Engineer: The target is a fatty acyl-CoA reductase from the Klebsiella/Raoultella group, possibly a single domain of it: MLKGKRAVITGGGGGFGQALSVWLAREGVEVDFCARRANDIQKTCSIISAEGGIAKGYICDLTQPESLSQFSSQLLTSDKPIDILILNAAHGYPER

The starting design is an 88-residue minibinder: MFRALLELARLAVAGRREGKDGKVLAFFVRAEGDDDAVSVEPNPAPDPSDDELRALLDRHFDEDAEPLPPEEVNARIIDQIRRAYAAQ

Predicted structure:
Amino acid sequence: MLKGKRAVITGGGGGFGQALSVWLAREGVEVDFCARRANDIQKTCSIISAEGGIAKGYICDLTQPESLSQFSSQLLTSDKPIDILILNAAHGYPER
Amino acid sequence: MFRALLELARLAVAGRREGKDGKVLAFFVRAEGDDDAVSVEPNPAPDPSDDELRALLDRHFDEDAEPLPPEEVNARIIDQIRRAYAAQ
């Protein structure tokens, strides 16, 4: 049973990450996600809210360490633990 | 980005330690090249140690992994999540 769990998803504003965010929210999971563009955040949040789900989007560019630190700090303002972490590194992901 | 992903994973594990009964399922997803194909090994690792997180990230960057369509990757992640929580 997933209801009441908390998920954190990077890159949840479109495509692959958006699909996972929507699915989790349908299962009753509270979704915190990030995306680089506010419009993409609004789109994902609108889809989830229309179905009665709970999601909160954060602007974050994972290629910028300070942006990740800000995202992490914002996640800690909630006292809910993270149950599911989806690290989606689609944009320009560097090879080792 | 490797370091950024590792730090976020460490944060999630640290947050769960306060709960003692908590588990973190971590999934790492990587897009391949210029295509929309995704190369992934979904590996739910409840309460991973730092060493386990590093090993997972190293394996995730293994270039031998066969790319899959994004919808199939989503289906595999969903199945792993359902299996992990099926008994609860």
């Amino acid at each position: 049973m997933l209801k009441g769990k908390r998920a954190v998803i990077t890159g949840g504003g479109g495509g692959f990450g958006q699909a996972l965010s929507v699915w989790l929210a349908r299962e009753g999971v509270e979704v915190d996600f990030c995306a680089r563009r506010a419009n993409d955040i609004q789109k994902t949040c609108s889809i989830i809210s229309a179905e009665g789900g709970i999601a909160k989007g954060y602007i974050c560019d994972l290629t910028q360490p300070e942006s990740l630190s800000q995202f992490s700090s914002q996640l800690l303002t909630s006292d809910k633990p993270i149950d599911i972490l989806i690290l989606n590194a689609a944009h320009g992901y560097p090879e080792r | 980005m490797f370091r950024a992903l590792l730090e976020l994973a460490r944060l999630a594990v640290a947050g769960r330690r306060e709960g003692k009964d908590g588990k973190v399922l971590a999934f790492f997803v990587r897009a391949e090249g210029d295509d929309d194909a995704v190369s992934v090994e979904p590996n739910p690792a409840p309460d991973p140690s730092d060493d386990e997180l590093r090993a997972l990230l190293d394996r995730h960057f293994d270039e031998d992994a066969e790319p899959l369509p994004p919808e199939e990757v989503n289906a595999r992640i969903i199945d792993q999540i359902r299996r992990a929580y099926a008994a609860q």

How does it sit?

Analyst: Every structure and binding effect described here is computed, not measured. The binder's first strand pairs its backbone with the target's, from Asp83 to Ala89. On one side, its first helix lies against target Leu68, Leu76, Leu85 and Leu87. On the other, its third helix covers target Phe16, Leu20 and Trp23.

Engineer: What does D36F do, in the binder's second strand?

Analyst: It is expected to help. The aspartate has no lasting contact, whereas the phenylalanine reaches target Phe16, probably extending the hydrophobic interface. This variant becomes the reference, the design to beat and build on.

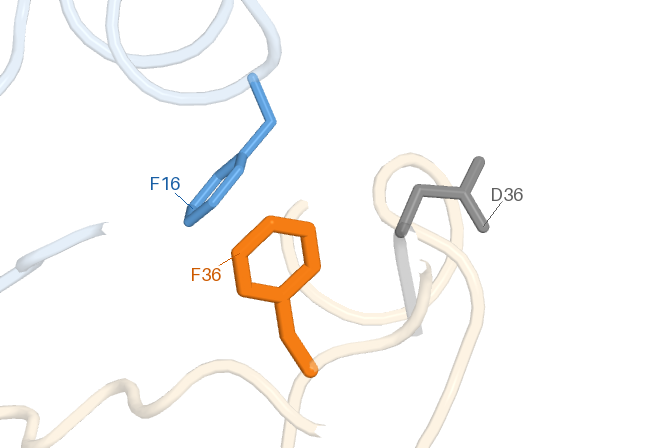
D36F beside target Phe16, with the old side chain gray, the new one orange and target residues blue. Dashes in these pictures mark polar contacts in a single prediction; the text counts only contacts that most of the models share.

Engineer: And L8A+A31G, in the first helix and first strand?

Analyst: That variant is predicted to bind far worse, with no reliable placement. Binder Leu8 normally rests on target Phe71 and Leu87, while Ala31 only grazes target Ala89. Alanine may leave a cavity and glycine may loosen the strand, but the pair doesn't separate them.

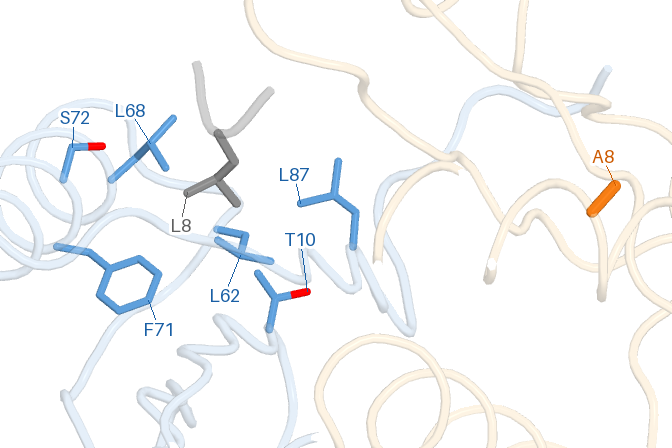
L8A overlaid on the reference pose, near target Leu68, Phe71 and Leu87.

Engineer: What about L8S alone?

Analyst: It is expected to hurt badly, and no convincing complex emerges. A small polar serine presumably cannot fill leucine's space against target Phe71 and Leu87.

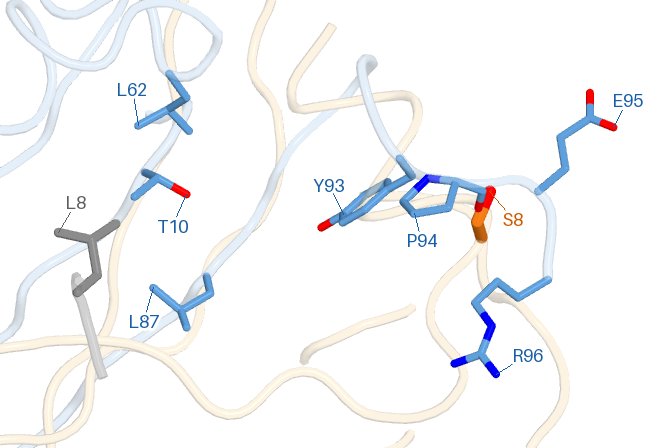
L8S overlaid on the reference pose, with target Thr10, Leu62 and Leu87.

Engineer: How does R30P fare, in the first strand?

Analyst: The prediction is much worse binding, without a settled pose. Binder Arg30 has no steady target partner, so the likely cause is the backbone: proline lacks an amide hydrogen and could distort the pairing strand.

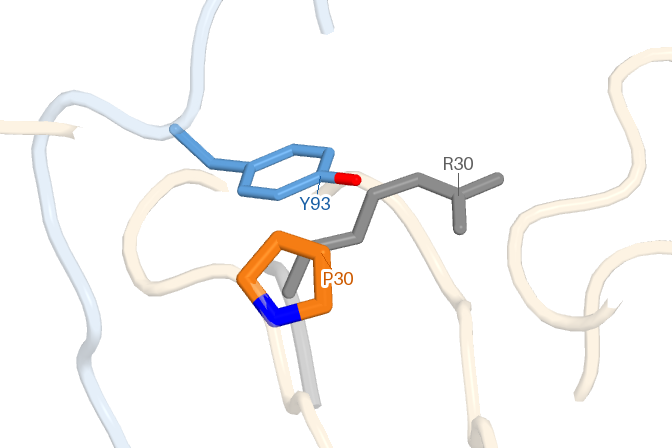
R30P with target Tyr93.

Engineer: Take M1V+Y85M, at opposite ends of the binder.

Analyst: Together they are expected to hurt greatly, leaving the placement uncertain. In the reference, binder Met1 touches target Leu62, Gly92 and Tyr93. Binder Tyr85 lies against target Leu2, Lys5 and Ile84 and hydrogen-bonds to the Asp83 backbone. Losing its ring and hydroxyl is a plausible cause, though neither mutation is isolated.

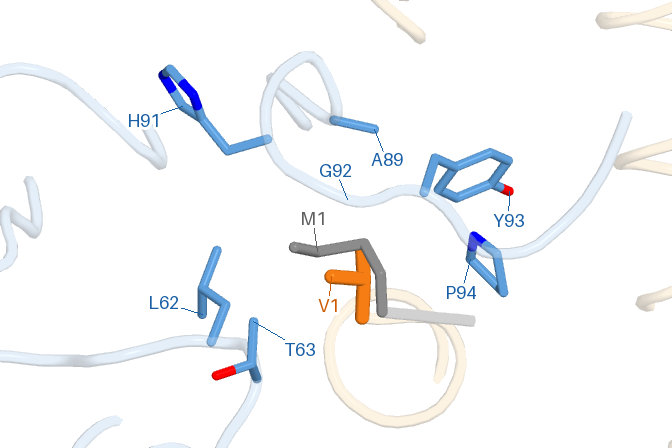
M1V near target Leu62, Gly92 and Tyr93.

Engineer: What happens with F61L+D62R, in the second helix?

Analyst: Predicted binding is about the same, so the reference stays. Binder position 61 loses target Tyr93, position 62 loses its salt bridge to target Arg96, and binder Met1 leaves target Gly92 and Tyr93. These contacts with the target's tail appear dispensable.

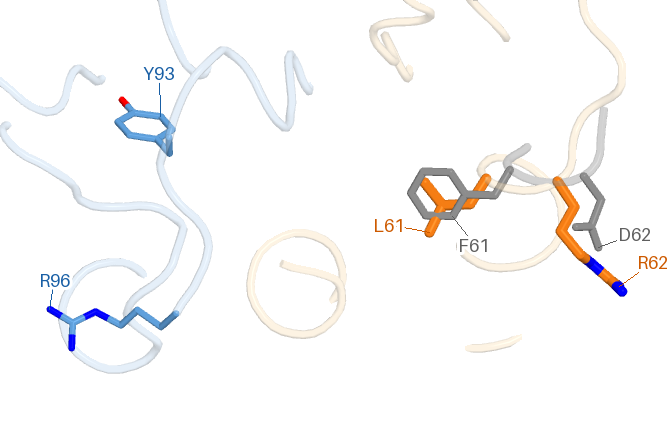
F61L+D62R with target Tyr93 and Arg96.

Engineer: And L8F?

Analyst: Little change is expected, and it isn't kept. The ring retains target Phe71 and Leu87 and adds Thr10, Leu62 and Leu68, while binder Met1 loses target Tyr93. The pocket seems to accept a larger hydrophobic residue without rewarding it.

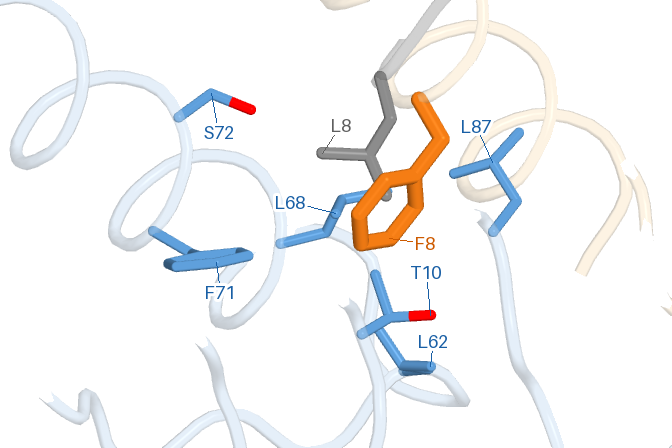
L8F among target Thr10, Leu62, Leu68, Phe71 and Leu87.

Engineer: How about A26L+D62E, in the first strand and second helix?

Analyst: This variant is predicted to bind better and becomes the reference. Leucine meets target Leu85 as alanine does, perhaps covering it more fully, while glutamate gives up the bridge to target Arg96. Elsewhere, binder Leu5 gains target Leu68, binder Arg17 hydrogen-bonds to the backbone of target Gly4, and binder Met1 trades target Tyr93 for Thr63. The credit belongs to the pair.

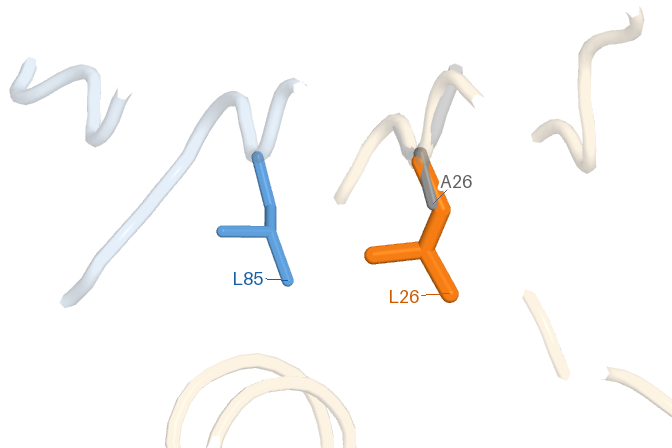
A26L beside target Leu85.

Engineer: What of M1Y+I81F?

Analyst: Much worse binding is predicted, with no dependable pose. In the reference, binder Met1 touches target Leu62, Thr63 and Pro94, and Ile81, in the binder's third helix, nestles among target Leu2, Trp23 and Ile84. A phenyl ring may crowd that site, but the tyrosine could also be responsible.

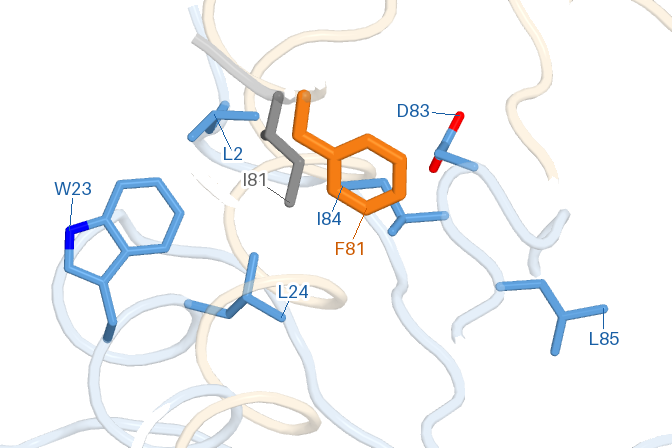
I81F overlaid on the reference pose, among target Leu2, Trp23 and Ile84.

Engineer: And F2S, in the binder's opening loop?

Analyst: It is expected to help, and it joins the reference. Phenylalanine touches target Tyr93, whereas serine has no regular partner. Binder Phe61 now reaches target Leu87, and binder Arg17 is no longer near the like-charged target Lys80, although contacts with target Leu62 and Ala90 disappear. Any benefit seems indirect, since the local contacts don't explain it.

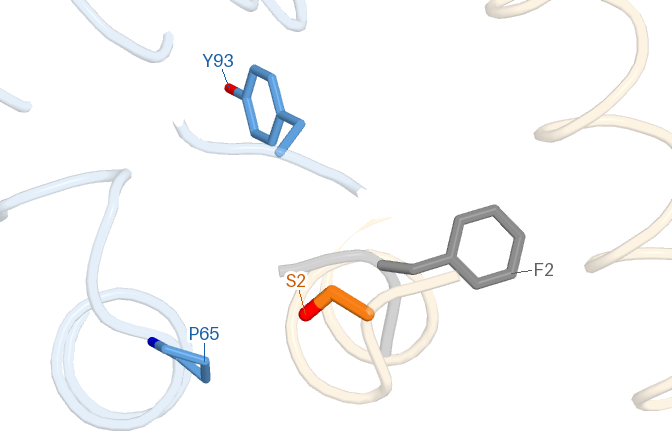
F2S with target Pro65 and Tyr93.

Engineer: What does R82F do, in the third helix?

Analyst: That mutation is expected to hurt severely, and the binder cannot be placed with confidence. Its Arg82 lies against target Trp23. Arginine can lay a flexible chain along a ring while keeping its charge in water, which phenylalanine probably cannot imitate here.

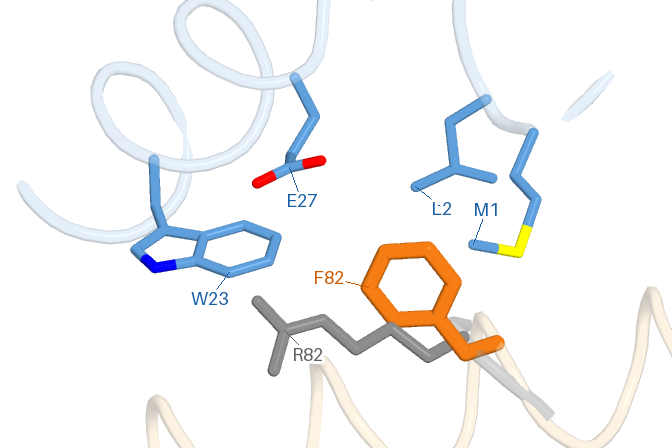
R82F near target Leu2, Trp23 and Glu27.

Engineer: Consider L11K+F27I, in the first helix and first strand.

Analyst: Binding is predicted to stay level, so neither is carried forward. Lysine keeps target Leu76 and swaps Leu75 and Ile82 for a hydrogen bond to Ser72. Isoleucine loses target Ile84 but keeps Ile86 and the backbone pairing, consistent with its preference for strands. The first helix also lets go of target Pro65 and Ser69.

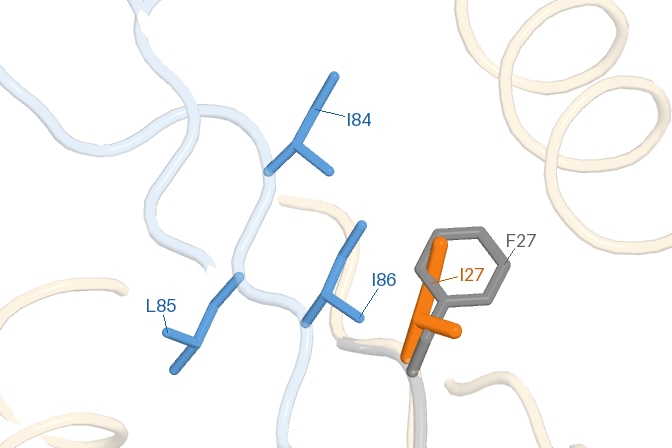
F27I beside target Ile84, Leu85 and Ile86.

Engineer: And L5M+A12M, both in the first helix?

Analyst: The variant is predicted to bind far worse, and the binder shifts. Its position 5 moves from target Leu68 and Leu87 to Leu2, and position 12 from target Ile82 and Leu85 to Leu20 and Ile86. Methionine may be too large for alanine's space, though either mutation could contribute.

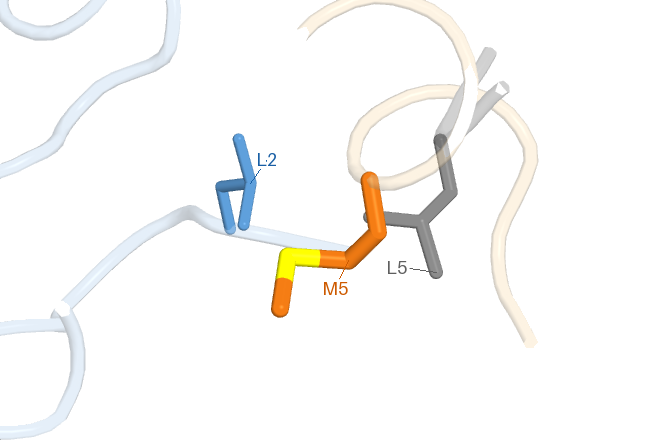
L5M near target Leu2, with the reference binder overlaid on the variant's pose.

Engineer: How does L8Q compare?

Analyst: It is expected to hurt a great deal. In a shifted pose, glutamine touches target Leu68 and Leu87 but loses Phe71 and Leu85, and binder Ala4 and Leu5 come off target Leu68. New contacts along the first strand don't compensate. Burying a polar amide here is probably costly.

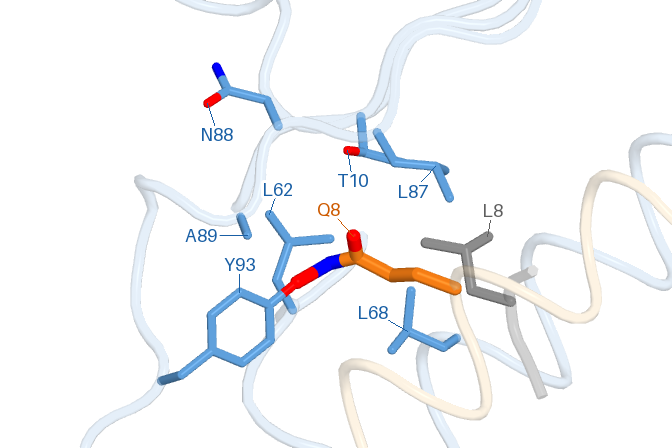
L8Q near target Leu68 and Leu87, with the reference binder overlaid on the variant's pose.

Engineer: What about A87Y, near the binder's C-terminus?

Analyst: No real difference is predicted, and the reference stands. Neither side chain engages the target consistently.

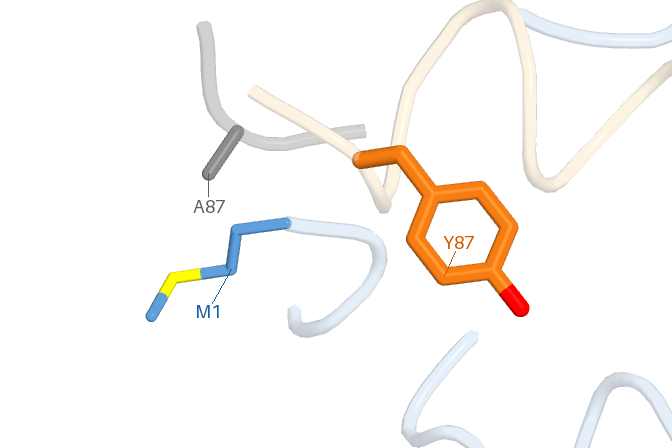
A87Y with target Met1.

Engineer: And L25F, in the first strand?

Analyst: Far worse binding is expected. Binder Leu25 makes backbone hydrogen bonds to target Asp83 and Leu85. With phenylalanine these vanish, the binder moves, and its Tyr85 loses the bond to target Asp83. The ring may not fit the paired arrangement.

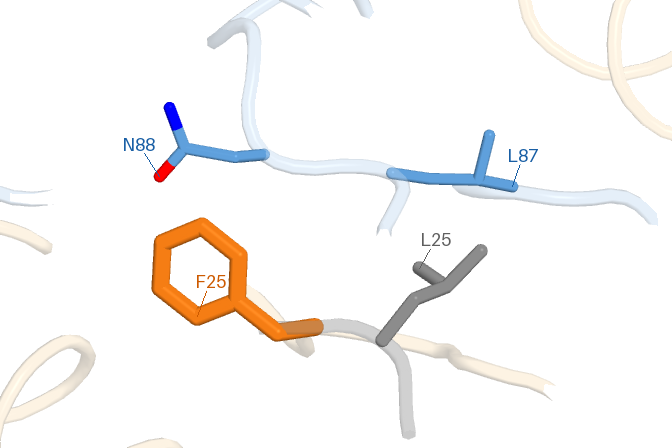
L25F with target Leu87 and Asn88, the reference binder overlaid on the variant's pose.

Engineer: What does F27Q do?

Analyst: It is predicted to bind much worse, in a different pose. Glutamine keeps backbone bonding to target Leu85, but loses that to Leu87 and the packing against Ile84 and Ile86. Since isoleucine is tolerated alongside L11K, this position seems to need hydrophobicity more than a ring.

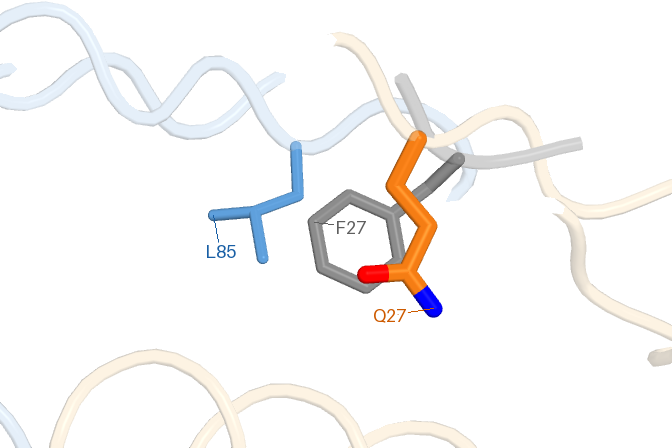
F27Q beside target Leu85, with the reference binder overlaid on the variant's pose.

Engineer: Which design ranks highest overall?

Analyst: The one carrying F2S+A26L+D36F+D62E, which is predicted to bind far better than the start and has a confidently modelled interface: MSRALLELARLAVAGRREGKDGKVLLFFVRAEGDDFAVSVEPNPAPDPSDDELRALLDRHFEEDAEPLPPEEVNARIIDQIRRAYAAQ

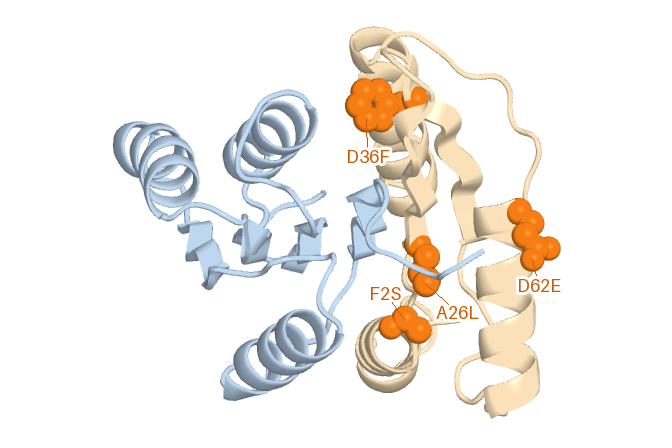
The final complex, with the target pale blue, the binder pale orange and side chains that differ from the start as orange spheres.

Engineer: So what does this target want from a binder?

Analyst: The predictions favor an intact strand, with binder Leu25, Phe27 and Val29 pairing along target Asp83 to Leu87, and hydrophobic packing on both sides. Binder position 8 suits leucine or phenylalanine, position 27 a sizeable nonpolar residue, and position 36 a phenylalanine against target Phe16. In the third helix, they favor keeping Ile81 and Arg82 against target Trp23, and Tyr85 by target Asp83. Contacts with the target's tail seem optional.

They disfavor small or polar residues at binder position 8, glutamine at 27, proline at 30, and phenylalanine at 25 or 82. Changing binder Leu5, Ala12, Ile81 or Tyr85 also looks risky, though that evidence comes only from paired mutations.